Antibody Fv variants against a predicted Micromonospora GNAT acetyltransferase

Target, a predicted GNAT-superfamily acetyltransferase from Micromonospora, or possibly one domain of it: MSSEEQALVAEELIDSVERGRFELYRDGELVGWLYYTHLKPNRYALRHTEVESSHQHQGVAGAMVRRVFDEIRAREGTITAICPFVVEFLSRTTTYADLIDARHPGYSDRAAAESAQAKTGG

Starting Fv: VH: QVQLQQSGAELVRPGTSVKISCKASGYDFAKNENGWVKQRPGHGLEWIGDIIPAIGYINYNEKFKGKATLTADTSSSTAYMQLSSLTSEDSAVYFCATLYDDVMYWGQGTTLTVSS VL: DIQMTQSSSSFSVSLGDRTTITCKASEDVKDKLAWFQQKPGNAPRLLISGASKLQTGVPSRFSGSGSGKDYTLSITSLQTEDVATYYCQQDSSVIITFGGGTKLEIK

Here is the predicted structure of the unmutated complex.
């Protein structure tokens, strides 16, 4: 895609409160979603990341996570990292370290997060 | 109104296990931390850990890893703590507690006596 | 772990007098500090949250102050029902810790 075509691609993050998830749209098409639970008004437990099957391996999950983190920062919120993808993302950068909740940070190791999800069956 | 009701006193032998329950009402049990505290004479209050059932996240005090196992049943709004390989050092009053709306609410306590 | 130190294990105080109980944290707890009252045979009762927020139903003779590492519970005009052990607690980090307790007695 040319730079102008990339600039015209409408990418939108929508907070679907009813579904308990952030939704990423590209040109009106749902391409990924990130389930969350509010532990408190400004505390987001990020539980599970999904990418629409036809959009996998196109950087959707990473783009969505960055937008979600920017949105939570704008809301003056914090993150409890439960989702293995989110845990791995945070392990590779310090850019969003300030968002991690001091009392309930979640997992710091992807293997631990994956093991916990396998144990819960969900 | 938040209420936490714990199971009754236990008298057990060393080397066994025990499971203490805490039935919650009056708040969103699944989305809040549900914690446990140990109290022995002369040792004050020690936080054991907490569980947030909705996200399956358990946070343990390192001192109690391997000793305590926290679980929850969201359908009955009941938290459980299992204590394993009991010794006389485990004889204490155990409280469940929840931090709801920046207020800590406590159960009535469960006395555990480990005696040979 | 953040250590919480209550320097006095007990006080003897006259009825009607003012008393203070201190709590020192090993690190800044950012006002994430609570005060509890406990009488024998009972669970702790929350008096003060957020260093200074008096809980509903707690008499106004109780107050909390302090910041950073140094916090104080004040009781003015001591009453007989105030005989108890008082604990501070911090929840500013992953591990919750309590002070060792201060027993308040009537002389």
């Amino acid at each position: 895609m040319s730079s102008e075509e990339q600039a015209l691609v409408a990418e939108e993050l929508i907070d679907s409160v009813e579904r308990g998830r952030f939704e990423l749209y590209r040109d009106g098409e749902l391409v990924g979603w990130l389930y969350y639970t509010h532990l408190k008004p400004n505390r987001y437990a990020l539980r599970h990341t999904e990418v629409e099957s036809s959009h996998q391996h196109q950087g959707v999950a990473g783009a969505m996570v960055r937008r979600v983190f920017d949105e939570i920062r704008a809301r003056e919120g914090t993150i409890t990292a439960i989702c293995p993808f989110v845990v791995e993302f945070l392990s590779r950068t310090t850019t969003y370290a300030d968002l991690i909740d001091a009392r309930h940070p979640g997992y710091s190791d992807r293997a631990a997060a994956e093991s916990a999800q396998a144990k819960t069956g969900g | 109104q938040v209420q936490l009701q714990q199971s009754g006193a236990e008298l057990v032998r060393p080397g066994t296990s025990v499971k203490i329950s805490c039935k919650a009402s009056g708040y969103d049990f699944a989305k809040n931390e549900n914690g446990w505290v140990k109290q022995r004479p002369g040792h004050g209050l020690e936080w054991i850990g907490d569980i947030i059932p909705a996200i399956g996240y358990i946070n343990y005090n390192e001192k109690f890893k391997g000793k305590a196992t926290l679980t929850a049943d969201t359908s009955s709004s009941t938290a459980y703590m299992q204590l394993s390989s009991l010794t006389s050092e485990d004889s204490a009053v155990y409280f469940c507690a929840t931090l709801y709306d920046d207020v800590m609410y406590w159960g009535q306590g469960t006395t555990l006596t480990v005696s040979s | 772990d953040i250590q919480m130190t209550q320097s006095s294990s007990s006080f003897s105080v006259s009825l009607g007098d003012r008393t203070t109980i201190t709590c020192k944290a090993s690190e800044d707890v950012k006002d994430k500090l609570a005060w509890f009252q406990q009488k024998p045979g009972n669970a702790p009762r929350l008096l003060i949250s957020g260093a200074s927020k008096l809980q509903t139903g707690v008499p106004s003779r109780f107050s909390g102050s302090g910041s950073g590492k140094d916090y104080t519970l004040s009781i003015t005009s001591l009453q007989t029902e105030d005989v108890a052990t008082y604990y501070c607690q911090q929840d500013s980090s992953v591990i919750i810790t309590f002070g060792g307790g201060t027993k308040l007695e009537i002389k």

The site combines target strand residues T37, H38, L39, R43, A45, R47 and T80 with loop residues K40, P41, I82 and A102 through Y107. At the start, heavy-chain E33 and D50 form salt bridges with target R103, while heavy-chain I52, I55 and Y57 lie against the strands and the loop around target H104. Light-chain V94 and I96 meet that loop at R103 and P105.

All structures and outcomes here come from computation, and none has been measured in the laboratory. Numbering is sequential along each chain and follows no antibody scheme. Each variant is built on the parent, the best design up to that point, and compared with it.

1. Light-chain D91G removes an acidic side chain in CDR-L3 that only grazes target R103. The modelled interface improves, and this variant becomes the parent. Glycine is just as marginal a contact, and the changes appear in the heavy chain: K31 reaches target L39, E33 forms a salt bridge with target R43, and D50 hydrogen-bonds to target H104, while I55 leaves target I82. The aspartate had no salt bridge to repay the cost of holding a charge near the interface, so removing it may let the neighbouring loops settle.

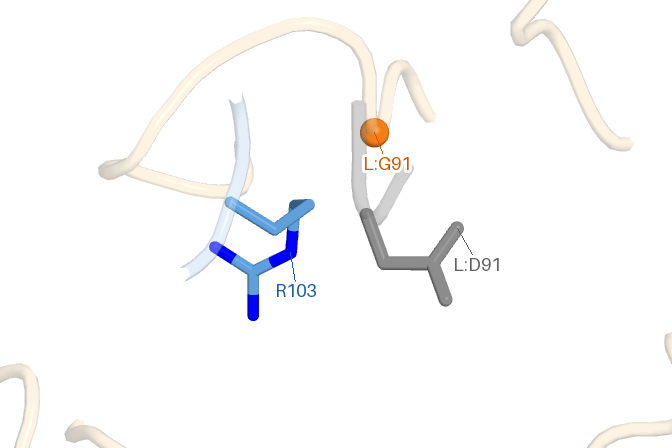
Light-chain D91G beside target R103, with the old side chain in gray, the new one in orange and target residues in blue. The close-ups each come from a single predicted structure, whose polar contacts are dashed; the description keeps to bonds found in a majority of the models.

2. Light-chain S92G trims the next residue, a serine in faint contact with target A102. The modelled interface is essentially unchanged, and the parent stays. Glycine keeps the faint contact, and heavy-chain K31 and N32 pick up target K40 without a net benefit. The serine side chain seems to contribute little.

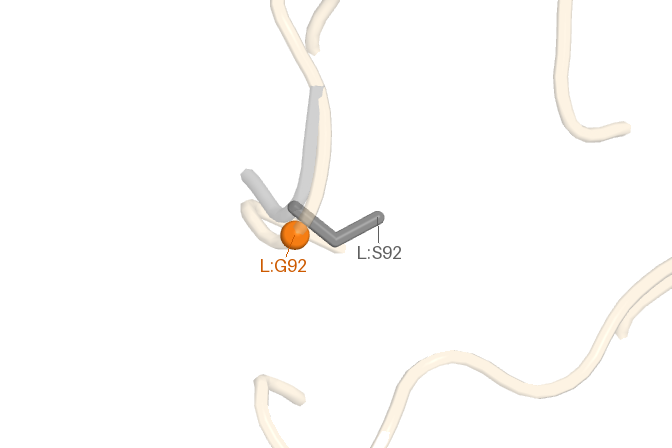
Light-chain S92G, with no target residue near enough to be drawn.

3. Light-chain S92T/I96L changes the serine near target A102 and an isoleucine that rests against target R103. There is no appreciable change in the modelled interface, so neither replacement is kept. Both new residues make the old contacts, although heavy-chain E33 loses target R43 and heavy-chain Y57 loses target H104. Leucine probably covers the aliphatic part of the arginine much as isoleucine does.

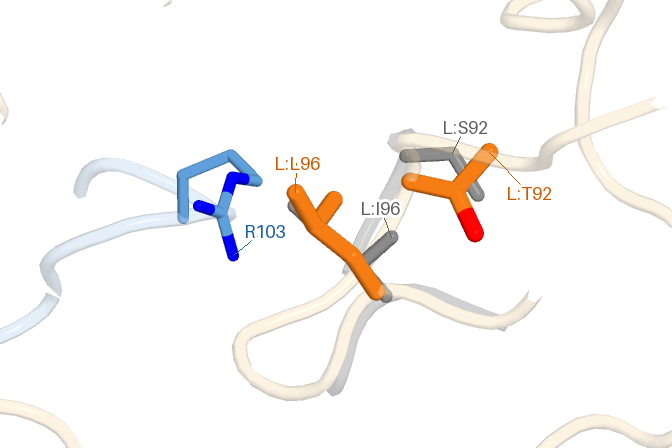
Light-chain S92T/I96L, shown with target R103.

4. Light-chain V94W replaces a valine whose side chain lies against target P105 and whose backbone hydrogen-bonds to target A102 and R103. The modelled interface deteriorates sharply, and the valine stays. Tryptophan contacts target H104 and P105, but the backbone hydrogen bonds disappear and the Fv shifts on the target. The heavy-chain contacts gained in variant 1 are lost too. The indole is probably too large to let CDR-L3 approach the target loop closely enough for backbone pairing.

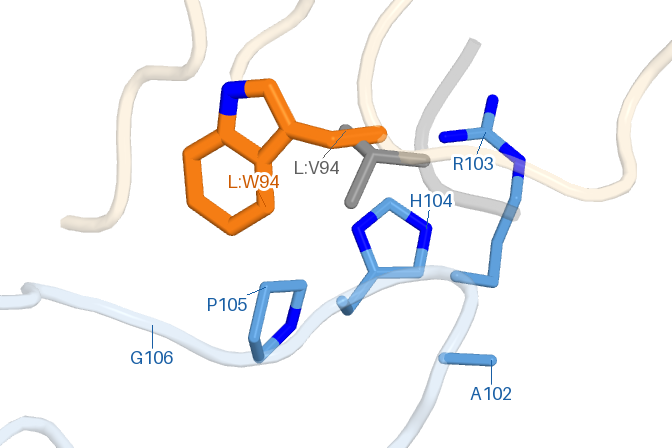
Light-chain V94W with target A102, R103, H104, P105 and G106.

5. Heavy-chain Y100D puts an acid in CDR-H3, in place of a tyrosine with no stable target contact. The modelled interface improves, and the replacement is carried forward alongside light-chain G91. The aspartate forms a salt bridge with target K40, and the other contacts hold. The likely reason for the gain is that an idle position now supplies a complementary charge to a lysine within its reach.

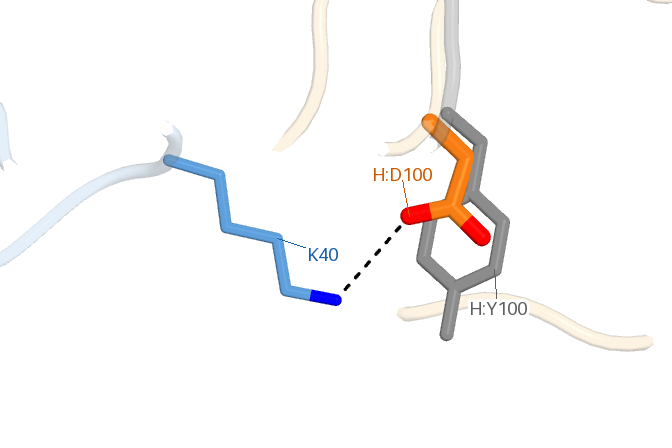
Heavy-chain Y100D with target K40.

6. Light-chain S92V puts a branched hydrophobic residue where serine skims target A102. This time the modelled interface deteriorates, and the variant is dropped. Valine brushes target A102 and R103 without fitting closely against either. The contacts do not explain the decline, and size alone is unconvincing because the similarly shaped threonine was tolerated in variant 3.

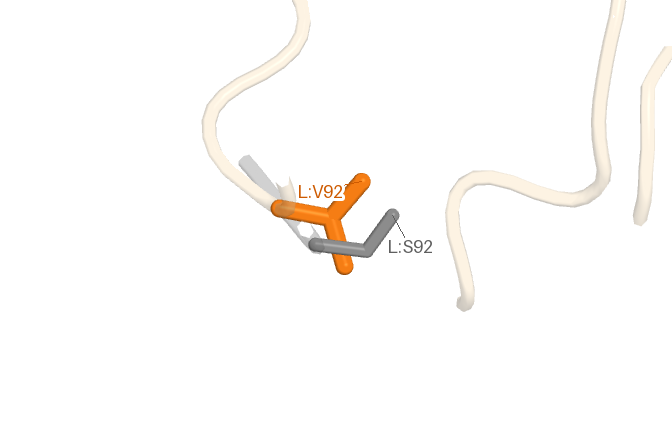
Light-chain S92V, with no target residue close enough to show.

7. Heavy-chain N59R replaces a CDR-H2 asparagine that hydrogen-bonds to target H104 and to the backbone of target R103. The modelled interface deteriorates, so the parent is retained. Arginine preserves these bonds but brings its positive charge close to that of target R103. Heavy-chain N32 gains a bond to target K40, while heavy-chain K31, E33 and D50 lose target L39, R43 and H104, respectively. Repulsion between the arginines is a plausible cause.

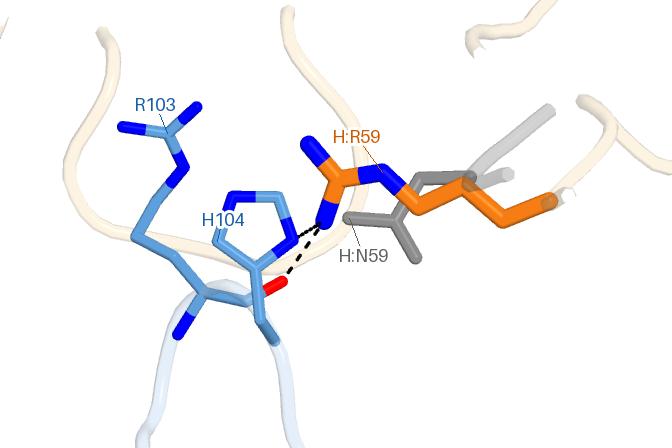
Heavy-chain N59R with target R103 and H104.

8. Heavy-chain N34Q/light-chain G91S lengthens a CDR-H1 residue with no persistent target contact and adds a small side chain to the glycine at the fringe of target R103. Together they improve the modelled interface, and both enter the parent. Neither makes a new contact itself. Instead, heavy-chain K31 pairs backbone to backbone with target K40, heavy-chain N32 settles against that lysine, and heavy-chain E33 releases target R43. An indirect adjustment of CDR-H1 is possible, but similar contacts brought no gain in variant 2, and neither replacement can be credited alone.

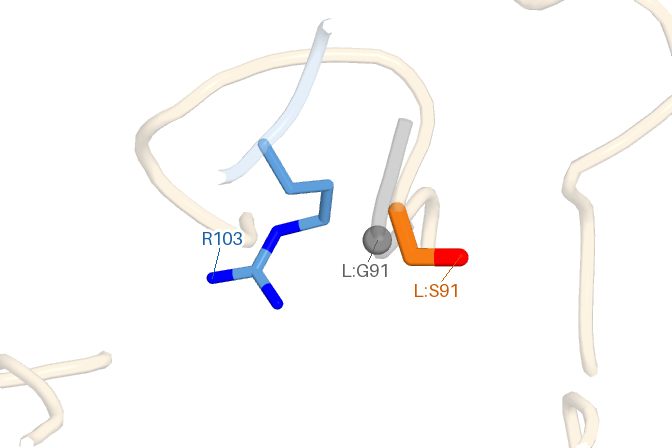
Light-chain G91S, part of the N34Q/G91S variant, with target R103.

9. Heavy-chain I55S/light-chain I96W changes two isoleucines, the first covering target T37, L39 and A45 and the second lying along target R103. A large deterioration of the modelled interface follows, and both are discarded. Serine makes only glancing contact with target L39, A45 and I82, while tryptophan stays against R103. New heavy-chain contacts with target R43 do not compensate. The loss could come from uncovering a largely hydrophobic patch, from crowding the arginine, or from both.

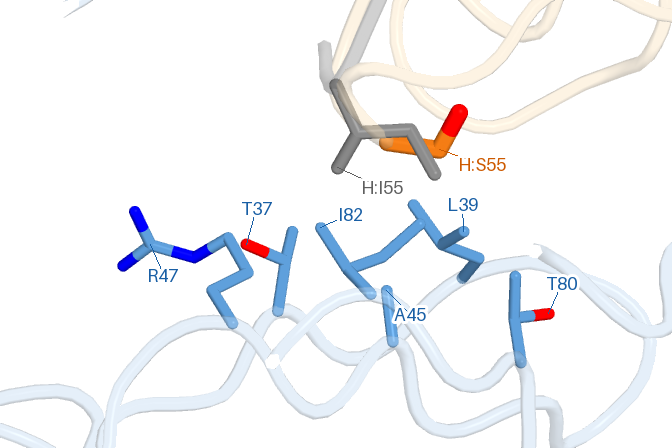
Heavy-chain I55S with target T37, L39, A45, R47, T80 and I82.

10. Heavy-chain E33D/N59W shortens the glutamate that forms a salt bridge with target R103 and both touches and hydrogen-bonds to target H104. It also replaces the asparagine bonded to the backbone of R103. The modelled interface holds level, and the parent stays. Aspartate keeps H104 but loses the salt bridge, and tryptophan lies against both target residues in place of the backbone bond. Heavy-chain D100 gains a salt bridge with target R43, and CDR-H1 rearranges its contacts. Gains and losses may cancel. That tryptophan fits suggests charge, more than bulk, was the difficulty with N59R.

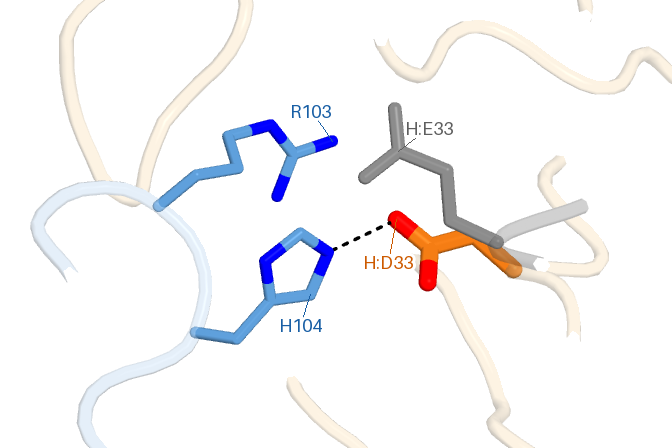
Heavy-chain E33D with target R103 and H104.

11. Heavy-chain I55V takes one carbon from the side chain covering target T37, L39 and A45. The modelled interface neither improves nor deteriorates, and isoleucine is retained. Valine keeps these contacts and also reaches target I82. A slightly smaller branched hydrophobic residue appears sufficient for this patch.

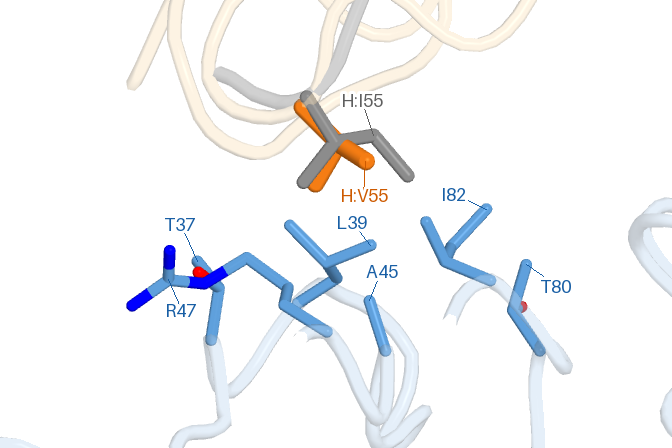
Heavy-chain I55V with target T37, L39, A45, R47, T80 and I82.

12. Heavy-chain Y57S removes a tyrosine that lies against target I82, G106 and Y107 and hydrogen-bonds to the backbone of G106. The modelled interface stays about the same, and the parent is kept. Serine gives up those contacts and hydrogen-bonds to target H104, which loses its bond to heavy-chain E33. Heavy-chain E33 and I52 both gain target R43. Either the new interactions compensate or the ring contributes less than its broad footprint suggests.

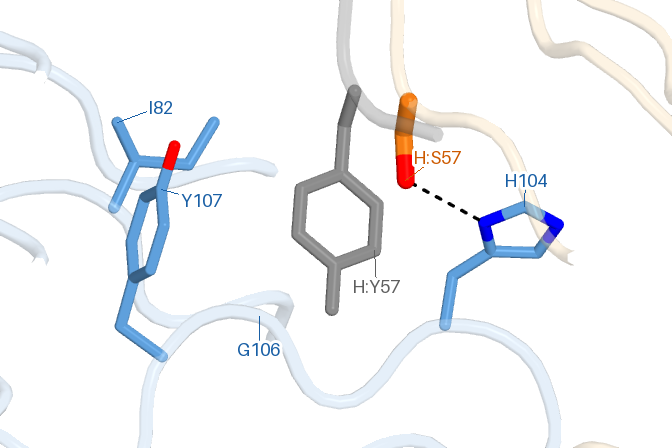
Heavy-chain Y57S with target I82, H104, G106 and Y107.

13. Heavy-chain K31R exchanges basic residues at a position that touches target L39 and pairs with the backbone of target K40. This leaves the modelled interface much as it was, and lysine stays. Arginine preserves both interactions and adds a hydrogen bond to the backbone of target H38, while heavy-chain E33 regains target R43. The added polar contacts may do little more than replace bonds to water.

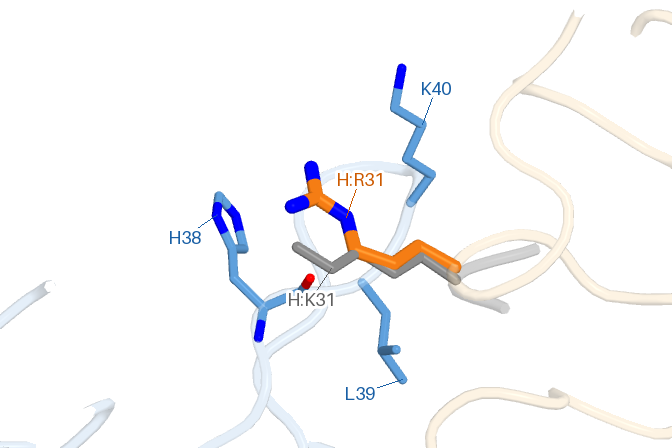
Heavy-chain K31R with target H38, L39 and K40.

14. Heavy-chain D101G removes a CDR-H3 aspartate on the outskirts of target K40 and P41. No clear difference emerges in the modelled interface, so the replacement is not adopted. Glycine remains loosely near target P41, and heavy-chain Y57 gains contact with target H104. Unlike heavy-chain D100, this acid forms no salt bridge with the lysine, which probably makes it dispensable.

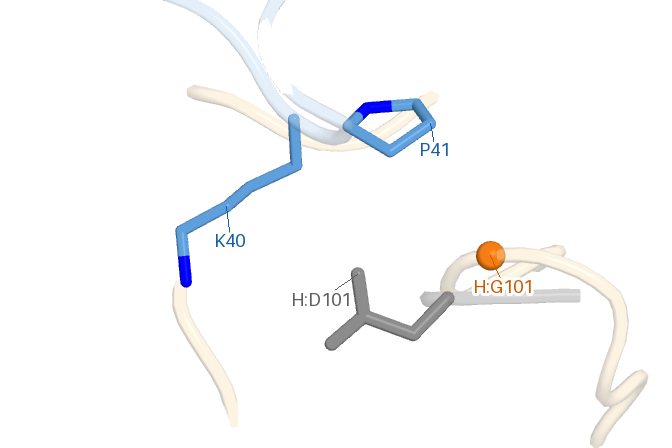
Heavy-chain D101G with target K40 and P41.

15. Light-chain S92N places an amide where serine lightly touches target A102. The modelled interface deteriorates, and serine is kept. Asparagine makes the same light contact and nothing changes elsewhere, so the contacts offer no explanation. An effect on the shape of CDR-L3 is conceivable.

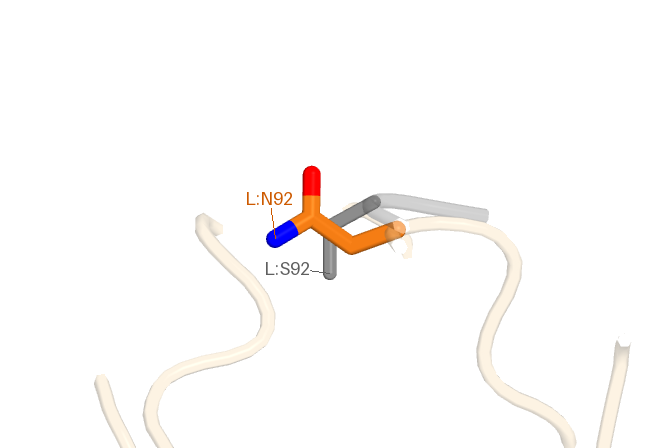
Light-chain S92N, with no target residue within drawing range.

16. Heavy-chain I52Y/light-chain S93Y introduces tyrosines in place of an isoleucine against target L39 and H104 and a serine whose backbone hydrogen-bonds to target R103. The modelled interface deteriorates severely, and the parent stands. Both tyrosines keep the old contacts, and heavy-chain Y52 adds a hydrogen bond to target R43. However, heavy-chain K31 loses target L39 and K40, and heavy-chain N32 trades its close fit against K40 for a hydrogen bond. The larger residue at 52 may displace CDR-H1, although the two replacements are not tested separately.

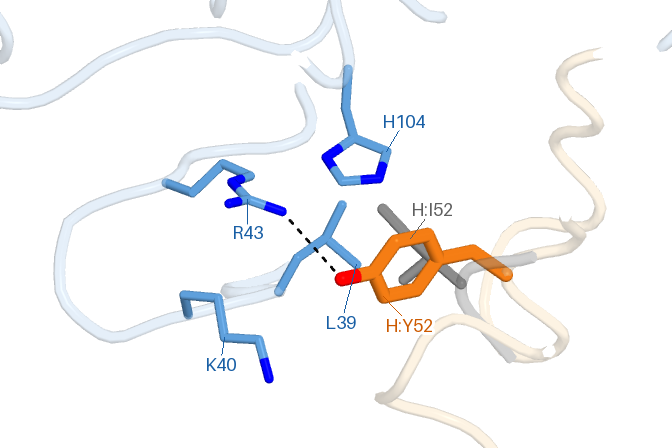
Heavy-chain I52Y with target L39, K40, R43 and H104.

The best design overall is variant 8, whose modelled interface is confidently predicted and much improved over the start. It carries heavy-chain N34Q/Y100D and light-chain D91S, the last reached by way of glycine.

Final Fv: VH: QVQLQQSGAELVRPGTSVKISCKASGYDFAKNEQGWVKQRPGHGLEWIGDIIPAIGYINYNEKFKGKATLTADTSSSTAYMQLSSLTSEDSAVYFCATLDDDVMYWGQGTTLTVSS VL: DIQMTQSSSSFSVSLGDRTTITCKASEDVKDKLAWFQQKPGNAPRLLISGASKLQTGVPSRFSGSGSGKDYTLSITSLQTEDVATYYCQQSSSVIITFGGGTKLEIK

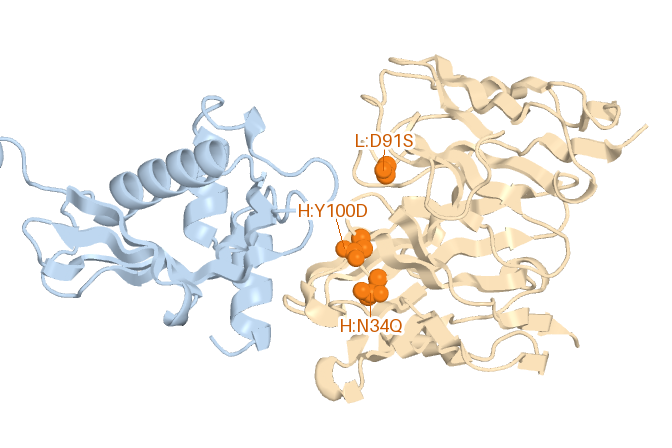
The final complex, with the target in pale blue, the Fv in pale orange and side chains that differ from the start as orange spheres.

Against this target, the predictions favor acids placed where they can form salt bridges: heavy-chain E33 and D50 at target R103, where they also hydrogen-bond to H104, and heavy-chain D100 at target K40. At light-chain 91, where aspartate finds no such partner, they favor a small neutral residue. Pairing with target R43 comes and goes without tracking the outcome.

The models also favor medium-sized aliphatic residues on the contact surface: isoleucine at heavy-chain 52, isoleucine or valine at heavy-chain 55 over target T37, L39 and A45, valine at light-chain 94 against target P105, and isoleucine or leucine at light-chain 96 along target R103. The backbone hydrogen bonds from light-chain S93 and V94 to the target loop, and from heavy-chain K31 to target K40, appear worth preserving. Heavy-chain 57 and 101 tolerate much smaller residues.

The predictions disfavor arginine at heavy-chain 59, tryptophan at light-chain 94, and valine or asparagine at light-chain 92. They also argue against heavy-chain I55S/light-chain I96W and heavy-chain I52Y/light-chain S93Y, with the caution that these replacements are assessed only as pairs.